# Nanobody variants against a Nocardia DUF3263 domain-containing protein

Target sequence: MDREDLTIIEFALLWQPYGGPPAEEILVNFGMTELRFRSRVVDILAARGTPTDRPLRRHARATLRSYFEIGRSAALARAAATRRP

Starting nanobody, numbered sequentially rather than by an antibody scheme: QVQLQESGGGLVQPGGSLRLSCAASGFTISDYRMSWVRQAPGEGREWVSSILGDGSNTWYADSVKGRFTIARDNVKNTLYLLMDSLKSDDTAVYYCAKGHGKTIEPPSPYWGQGTQVTVSS

Structure prediction before any mutation:
């Protein structure tokens, strides 16, 4: 896991008890929409990993399980329903 | 209390240069990821650049890479955006933003009031 990928995962884990990071935090820190951030987390954790980072990936996958289901569904609903104005 | 004050915007011709400043108070910028975000009229906010608190890494949006430089002065607690080779597409209000630190902190302003950059011939 490279350094930015690690930062992304730690950020998601940090915010998990609060229902995930706010969109403003994601934009400021990573230049992403909420949808892209959740997809990026899923992609990072889908990789097999190395022996060094595999325990973190396992922990993060278990802790962020709701991102895989709820976040994806919510992001798809938001994309379909409202892109603003 | 956390405050961010942007300055240095103005009217400039294409190909010109500007330096934006962001004076921070209520926190030490070297403890946080700091960012520039911009918003053109009628558009959403666009991330421009970020710098780590220790200065070890910087990142740039593809649209500004090679033309803009993020920097900071820890003595003055001030963040900078050096903009070269400006184009009309760079016209926007530019905001300085306080990003991720080491822990979750109480809600605070993400950005200041912004400074207008207008690139036109």
């Amino acid at each position: 896991m490279d350094r930015e990928d690690l930062t992304i995962i730690e950020f998601a884990l940090l915010w998990q008890p609060y229902g995930g990071p706010p969109a403003e935090e994601i934009l400021v820190n990573f230049g992403m929409t909420e949808l892209r951030f959740r997809s990026r987390v899923v992609d990072i954790l889908a990789a097999r990993g190395t022996p060094t980072d595999r325990p973190l990936r396992r922990h993060a996958r278990a802790t962020l399980r709701s991102y895989f289901e709820i976040g994806r569904s919510a992001a798809l609903a938001r994309a379909a329903a409202t892109r603003r104005p | 209390q956390v405050q961010l004050q942007e300055s240095g915007g103005g009217l400039v011709q294409p190909g010109g240069s500007l330096r934006l400043s962001c004076a921070a108070s209520g926190f030490t910028i070297s403890d946080y990821r700091m960012s520039w975000v911009r918003q053109a009229p009628g558009e959403g906010r666009e991330w421009v650049s970020s710098i780590l608190g220790d200065g070890s890494n910087t990142w740039y949006a593809d649209s500004v890479k090679g033309r803009f430089t993020i920097a900071r002065d820890n003595v003055k607690n001030t963040l900078y955006l050096l903009m070269d080779s400006l184009k009309s597409d760079d016209t926007a209000v530019y905001y300085c933003a306080k990003g991720h630190g080491k822990t979750i902190e109480p809600p605070s302003p993400y950005w200041g009031q912004g400074t207008q950059v207008t690139v036109s011939s």

Every structure and binding effect described here is a computed prediction, not a measurement.

## S35T

Binder S35, in CDR1, rests against target V28 and hydrogen-bonds to its backbone. With threonine here, the mutant ranks level with the starting design, which remains the baseline. T35 keeps both interactions, so there appears to be room for an extra methyl group but no reward for it.

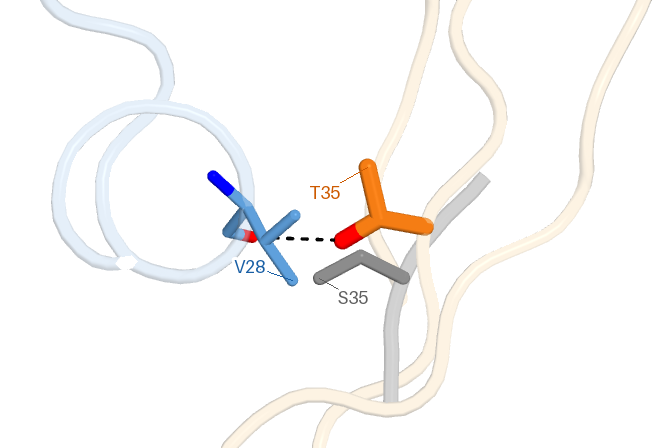
S35T beside target V28, with the old side chain gray, the new one orange and the target blue. In every panel, a dashed line is a polar contact in that particular model; only those that persist from model to model count as bonds in the text.

## S35P and Y110T

Proline removes the hydroxyl that S35 offers target V28, while threonine replaces Y110, a CDR3 residue with no consistent target contact. Predicted affinity is essentially unchanged. P35 still meets V28 without the hydrogen bond, and binder H100 gains contact with target W15 while losing its backbone bond to target N29. The serine's hydrogen bond seems dispensable, at least in this pairing.

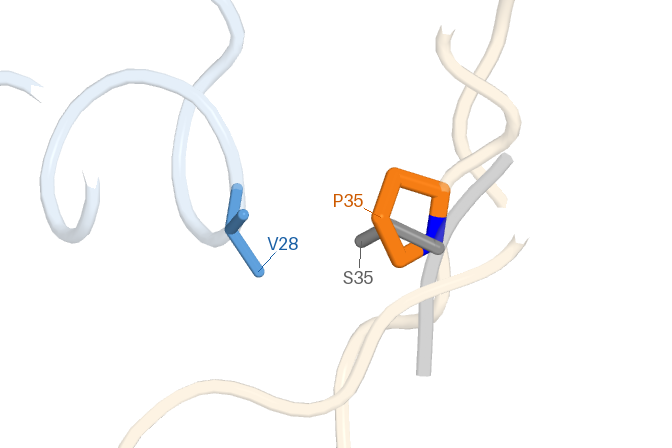
S35P beside target V28.

## R33T

In CDR1, R33 forms a salt bridge with target E4, lies against target N29 and hydrogen-bonds to that residue's backbone. The threonine mutant scores below the baseline. T33 retains only the close contact with N29, probably because a short, neutral side chain cannot replace arginine's reach and charge. New contacts from binder N57 to target R3 and binder W59 to target T7 do not compensate.

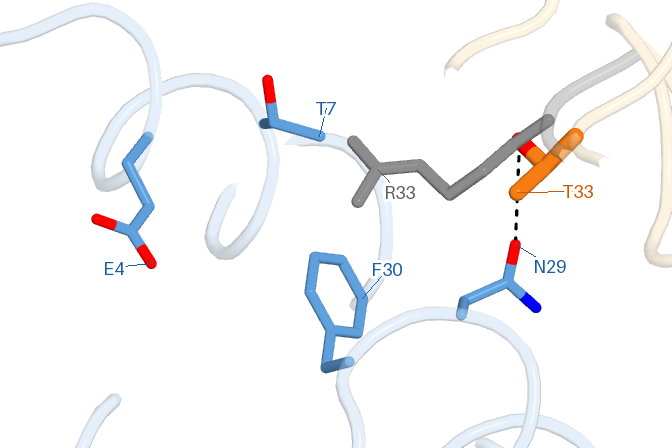
R33T with target E4, T7, N29 and F30.

## S50G

S50, in CDR2, only grazes target V28 and N29. Changing it to glycine leaves the ranking about where it was. G50 makes no lasting target contact, which suggests that the serine side chain contributes little.

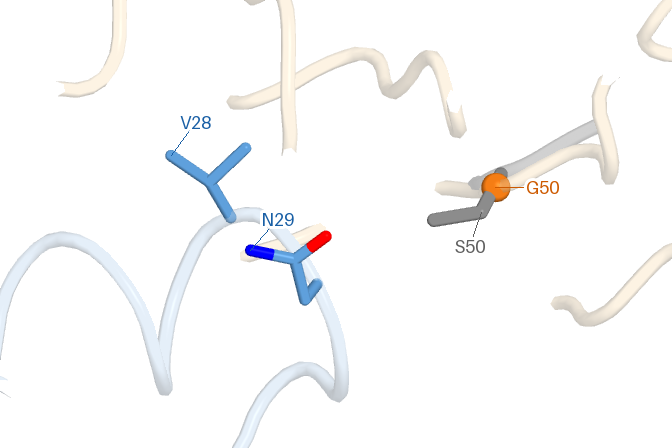
S50G with target V28 and N29.

## T103V and I104Y

Both changes fall in CDR3, where T103 brushes target L14 and I104 sits against the hydrophobic side chains of target L14 and W15. Predicted affinity falls. V103 brushes L14 as threonine did, but Y104 loses W15 and scarcely reaches L14. A poor fit of the larger, more polar ring is a plausible cause, though neither change is tested alone.

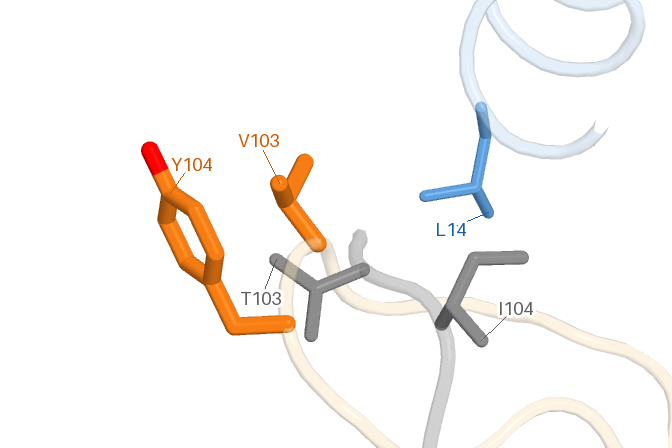
I104Y and T103V near target L14, with the old binder laid onto the new pose.

## S35N and G99A

Asparagine replaces S35, the hydrogen-bond partner of target V28, and alanine replaces G99, a CDR3 residue in faint contact with target V28 and N29. The mutant ranks far lower than the baseline. No reliable binding arrangement emerges, so its contacts cannot be read. Both changes add bulk near V28, and either or both could crowd it.

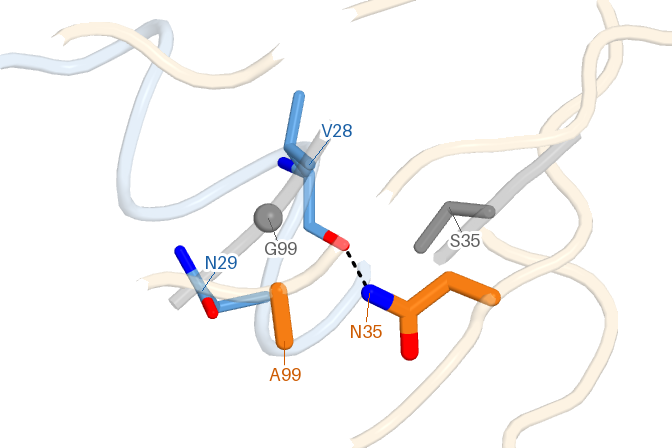
S35N and G99A with target V28 and N29.

## Y110K

Lysine takes the place of CDR3 residue Y110, which has no regular partner on the target. Predicted affinity holds steady, even though K110 now lies against target E25 and forms a salt bridge with it. The cost of stripping water from the charges and ordering a flexible side chain may cancel their attraction. The change is not kept.

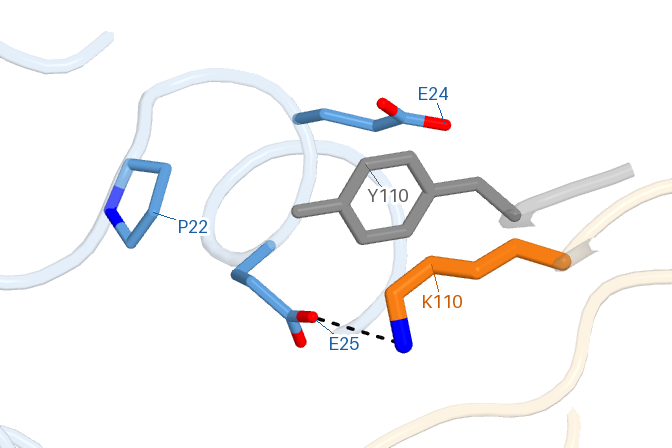
Y110K with target P22, E24 and E25.

## S50N and G99L

Binder S50 and G99 each make glancing contact with target V28 and N29, and here they become asparagine and leucine. Predicted affinity falls steeply, and the nanobody cannot be placed with confidence. Leucine may need space that only glycine leaves free, although N50 could share the blame.

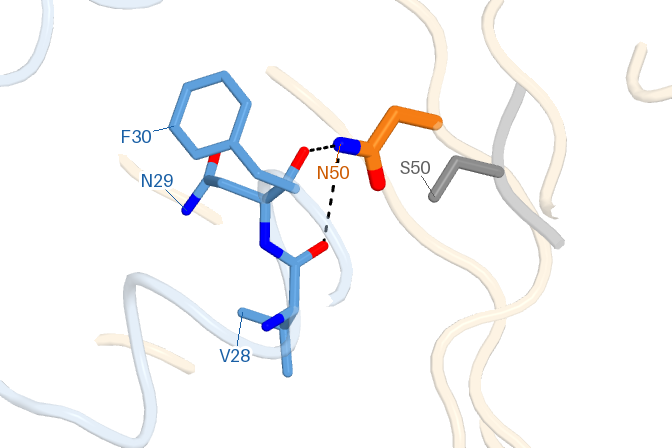
S50N with target V28, N29 and F30.

## S35K

The small S35, tucked against target V28, becomes a long, positively charged lysine. This mutant scores far below the baseline and yields no trustworthy model of the complex. Since threonine and proline are tolerated here, the likely explanation is a confined site with room only for compact, uncharged residues.

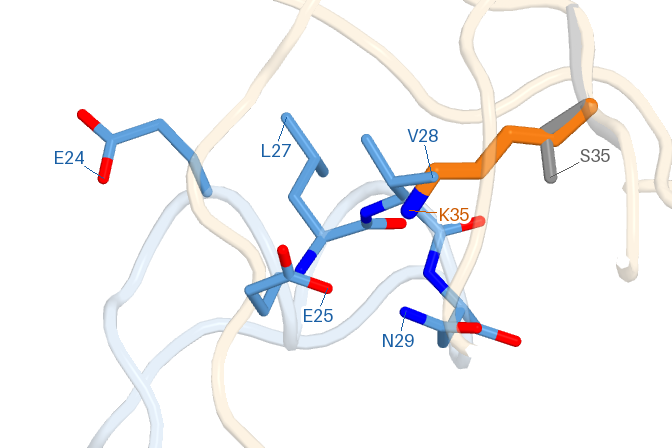
S35K laid onto the earlier design's pose, with target E24, E25, L27, V28 and N29.

## G99Q and H100Q

Glutamine replaces both G99, which skims target V28 and N29, and its CDR3 neighbor H100, which leans on target F11 and makes a backbone hydrogen bond to N29. The mutant ranks far lower, with its binding geometry unresolved. Crowding at position 99 is again plausible, and losing the ring beside F11 may add to the cost.

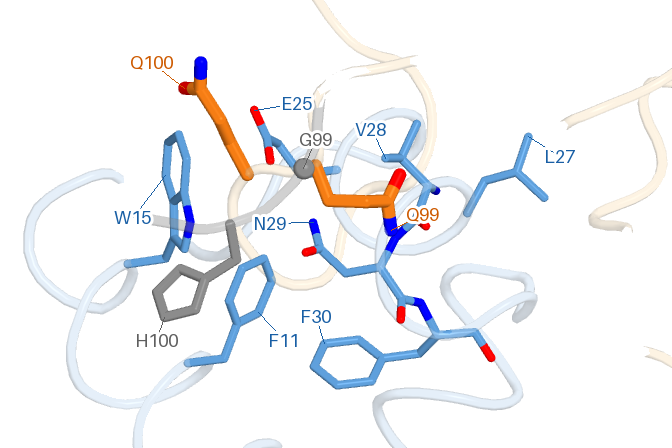
G99Q and H100Q laid onto the earlier design's pose, with target residues including F11, V28 and N29.

## G99F and H100Y

The same binder pair, G99 near target V28 and N29 and H100 against target F11, now becomes phenylalanine and tyrosine. Predicted affinity falls sharply, and no dependable complex is modelled. Keeping a ring at position 100 is not enough. Every mutant that replaces G99 fares very badly, suggesting a need for glycine's small size or backbone freedom, but each also carries another change.

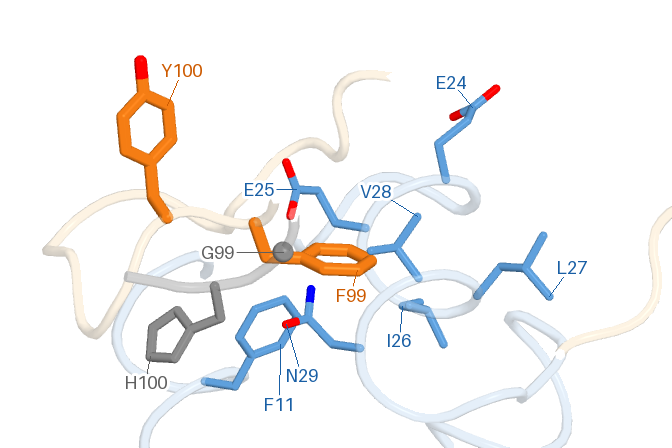
G99F and H100Y laid onto the earlier design's pose, with target residues including F11, E25, V28 and N29.

## R33Y

Tyrosine replaces R33, the binder's link to target E4 and N29. The mutant ranks lower than the baseline, and its placement is too uncertain to assign contacts. Both a small and a large neutral residue lose ground here, which points to arginine's charge and flexible reach as the useful features.

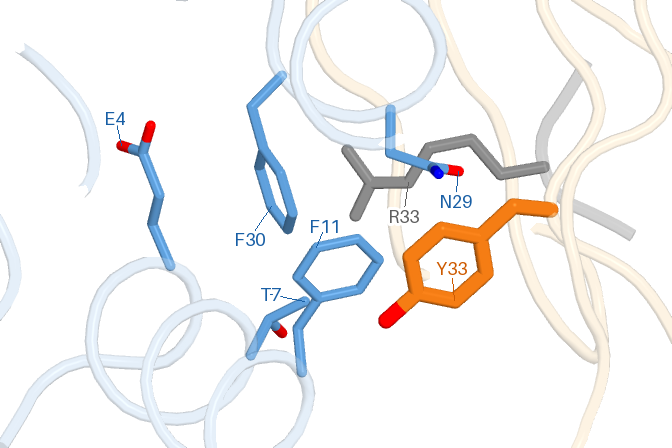
R33Y with target E4, T7, F11, N29 and F30.

## H100I

H100, which contacts target F11 and bonds through the backbone to target N29, becomes isoleucine while G99 stays in place. Predicted affinity rises, and this mutant becomes the baseline. I100 preserves both interactions and also settles against N29. A branched, nonpolar side chain probably fits the surface beside F11 better than the polar histidine ring does.

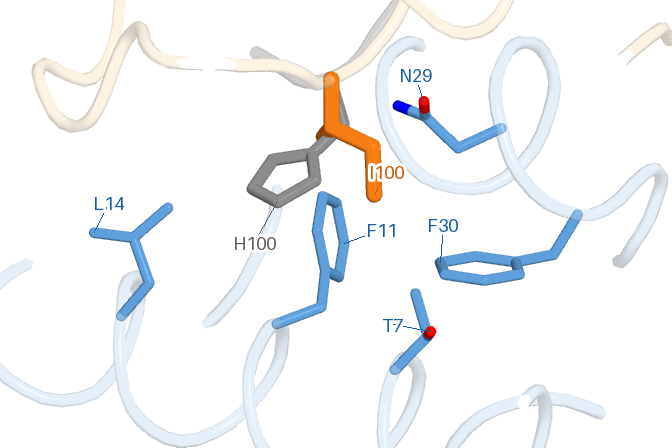
H100I with target T7, F11, L14, N29 and F30.

## P107G

On the baseline carrying H100I, glycine replaces P107, a CDR3 residue in marginal contact with target W15 and E25. The mutant ranks higher, and the change is carried forward. G107 touches the same residues just as lightly, so the contacts do not explain the gain. Removing proline's rigid ring may let the loop adopt a more comfortable shape.

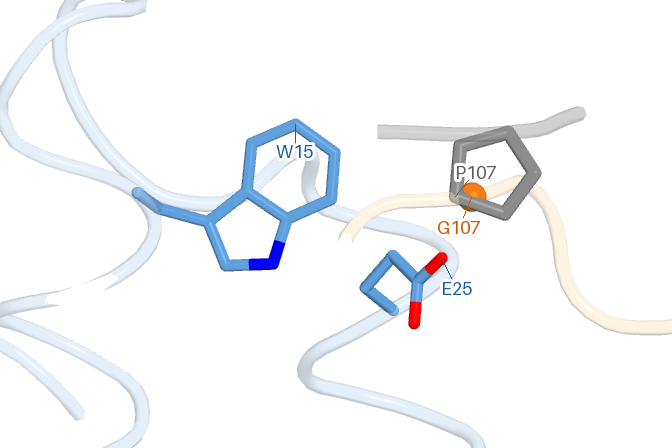
P107G with target W15 and E25.

## I104L

In the current baseline, binder I104 lies against target E10, F11 and L14. Its isomer leucine scores about the same and is not adopted. L104 keeps only E10, while binder P106 gains contact with target Y18. The loop seems able to trade one contact for another at little net cost.

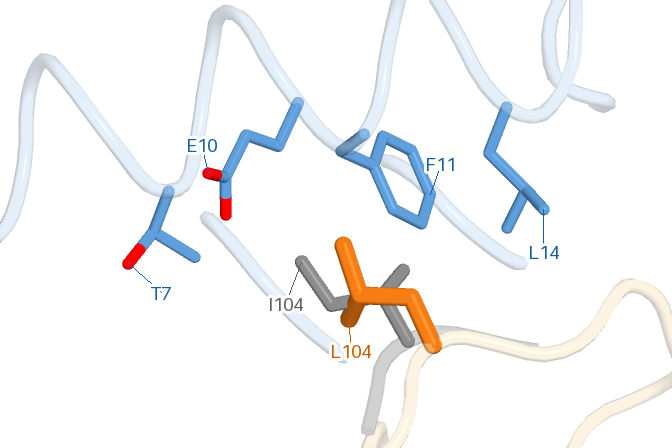
I104L with target T7, E10, F11 and L14.

## N57R and P109V

Arginine replaces N57, a CDR2 residue without a stable target contact, and valine replaces P109, which sits in CDR3 against target E24, E25 and V28. The mutant scores above the baseline, and both changes are kept.

R57 just reaches target E4, and V109 retains the proline's partners. Elsewhere, binder G107 gains a backbone hydrogen bond to E25, while binder I104 loses target L14. Valine may let the loop adjust toward E25, and arginine may add attraction to the acidic E4, but their contributions cannot be separated.

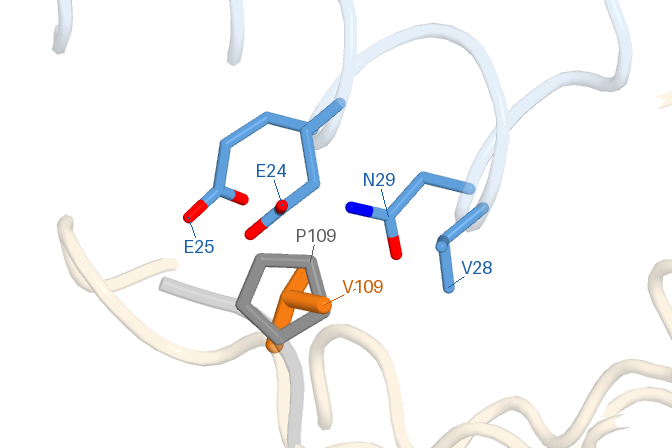
P109V with target E24, E25, V28 and N29.

## I104L on the updated baseline

With R57 and V109 in place, binder I104 contacts target T7 and F11. Changing it to leucine makes no appreciable difference to predicted affinity, so isoleucine stays. L104 again rests against target E10. This position appears to accept either aliphatic shape, even though their partners differ.

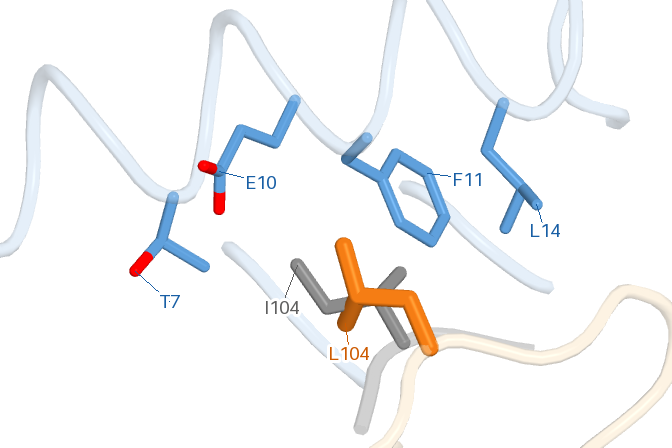
I104L alongside target T7, E10, F11 and L14.

## S50Y and S56W

Two CDR2 serines become large aromatics: S50, which lightly touches target V28, and S56, which lightly touches target R3. Predicted affinity falls. Y50 presses against target N29 and F30, W56 finds no consistent partner, and binder W59 loses its contact with target E4. The added bulk may shift CDR2 out of its earlier fit, though either change could be responsible.

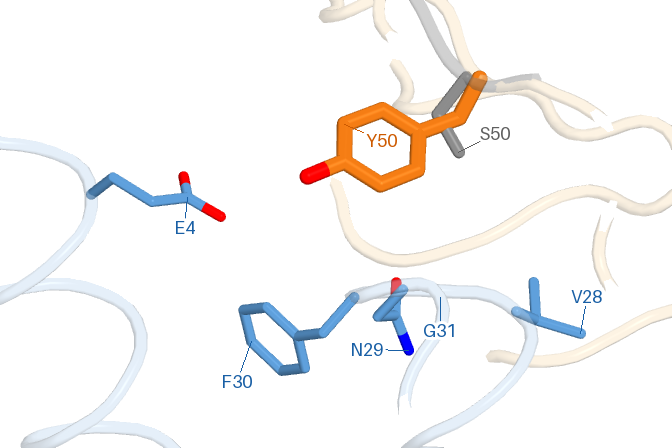
S50Y with target E4, V28, N29, F30 and G31.

## G107N

Binder G107, which now makes a backbone hydrogen bond to target E25, becomes asparagine. The mutant ranks alongside the baseline, and glycine is retained. N107 keeps the bond, and binder S108 gains a hydrogen bond to E25 without evident benefit. Because asparagine serves about as well, the earlier gain here probably reflects the removal of proline more than a need for glycine.

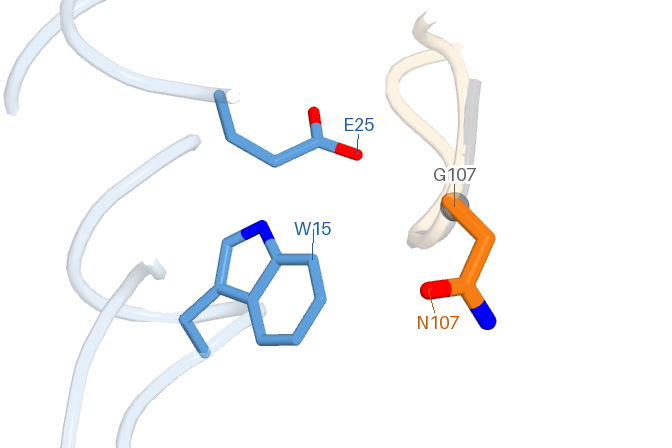
G107N with target W15 and E25.

## The final design: N57R, H100I, P107G and P109V

The best design of the series ranks far higher than the start, and its interface is predicted with confidence.

Final sequence: QVQLQESGGGLVQPGGSLRLSCAASGFTISDYRMSWVRQAPGEGREWVSSILGDGSRTWYADSVKGRFTIARDNVKNTLYLLMDSLKSDDTAVYYCAKGIGKTIEPGSVYWGQGTQVTVSS

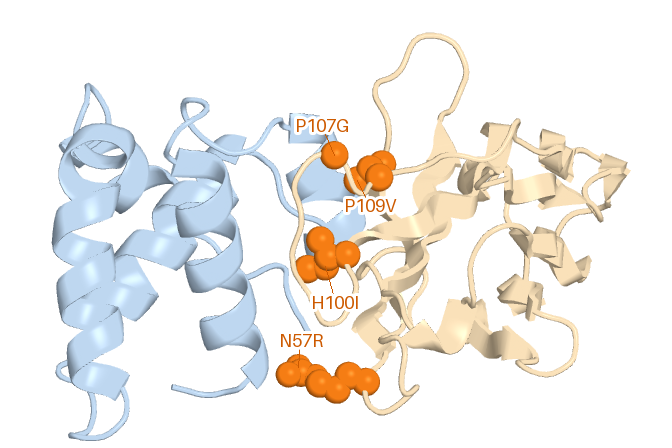
The whole final complex, with the target pale blue, the binder pale orange and the side chains that differ from the start as orange spheres.

## What this target wants from a binder

The predictions favor a close fit around target V28 and N29, flanked by polar interactions with acidic residues. Binder S35, A97, V109 and W111 surround V28, while framework W47 covers target L27 and G31. Position 35 suits a compact, uncharged side chain. Arginine is preferred at binder position 33, where it links target E4 to the N29 backbone, with binder W59 also resting against E4.

Along CDR3, the predictions favor nonpolar side chains facing the target helix that carries F11: isoleucine at 100, isoleucine or leucine at 104, and P106 against target L14 and W15. Glycine or asparagine suits position 107, and the final loop reaches target E25 through backbone hydrogen bonds from G107 and S108. Binder R57 and V109 are supported only as a pair.

The changes to avoid are neutral replacements for R33, lysine at 35 and, on the evidence of paired changes, any side chain at 99. Tyrosine at 104 and large aromatics at 50 and 56 are also suspect. An added salt bridge or hydrogen bond to target E25 does not by itself ensure higher predicted affinity, so preserving the fit around V28 and N29 comes first.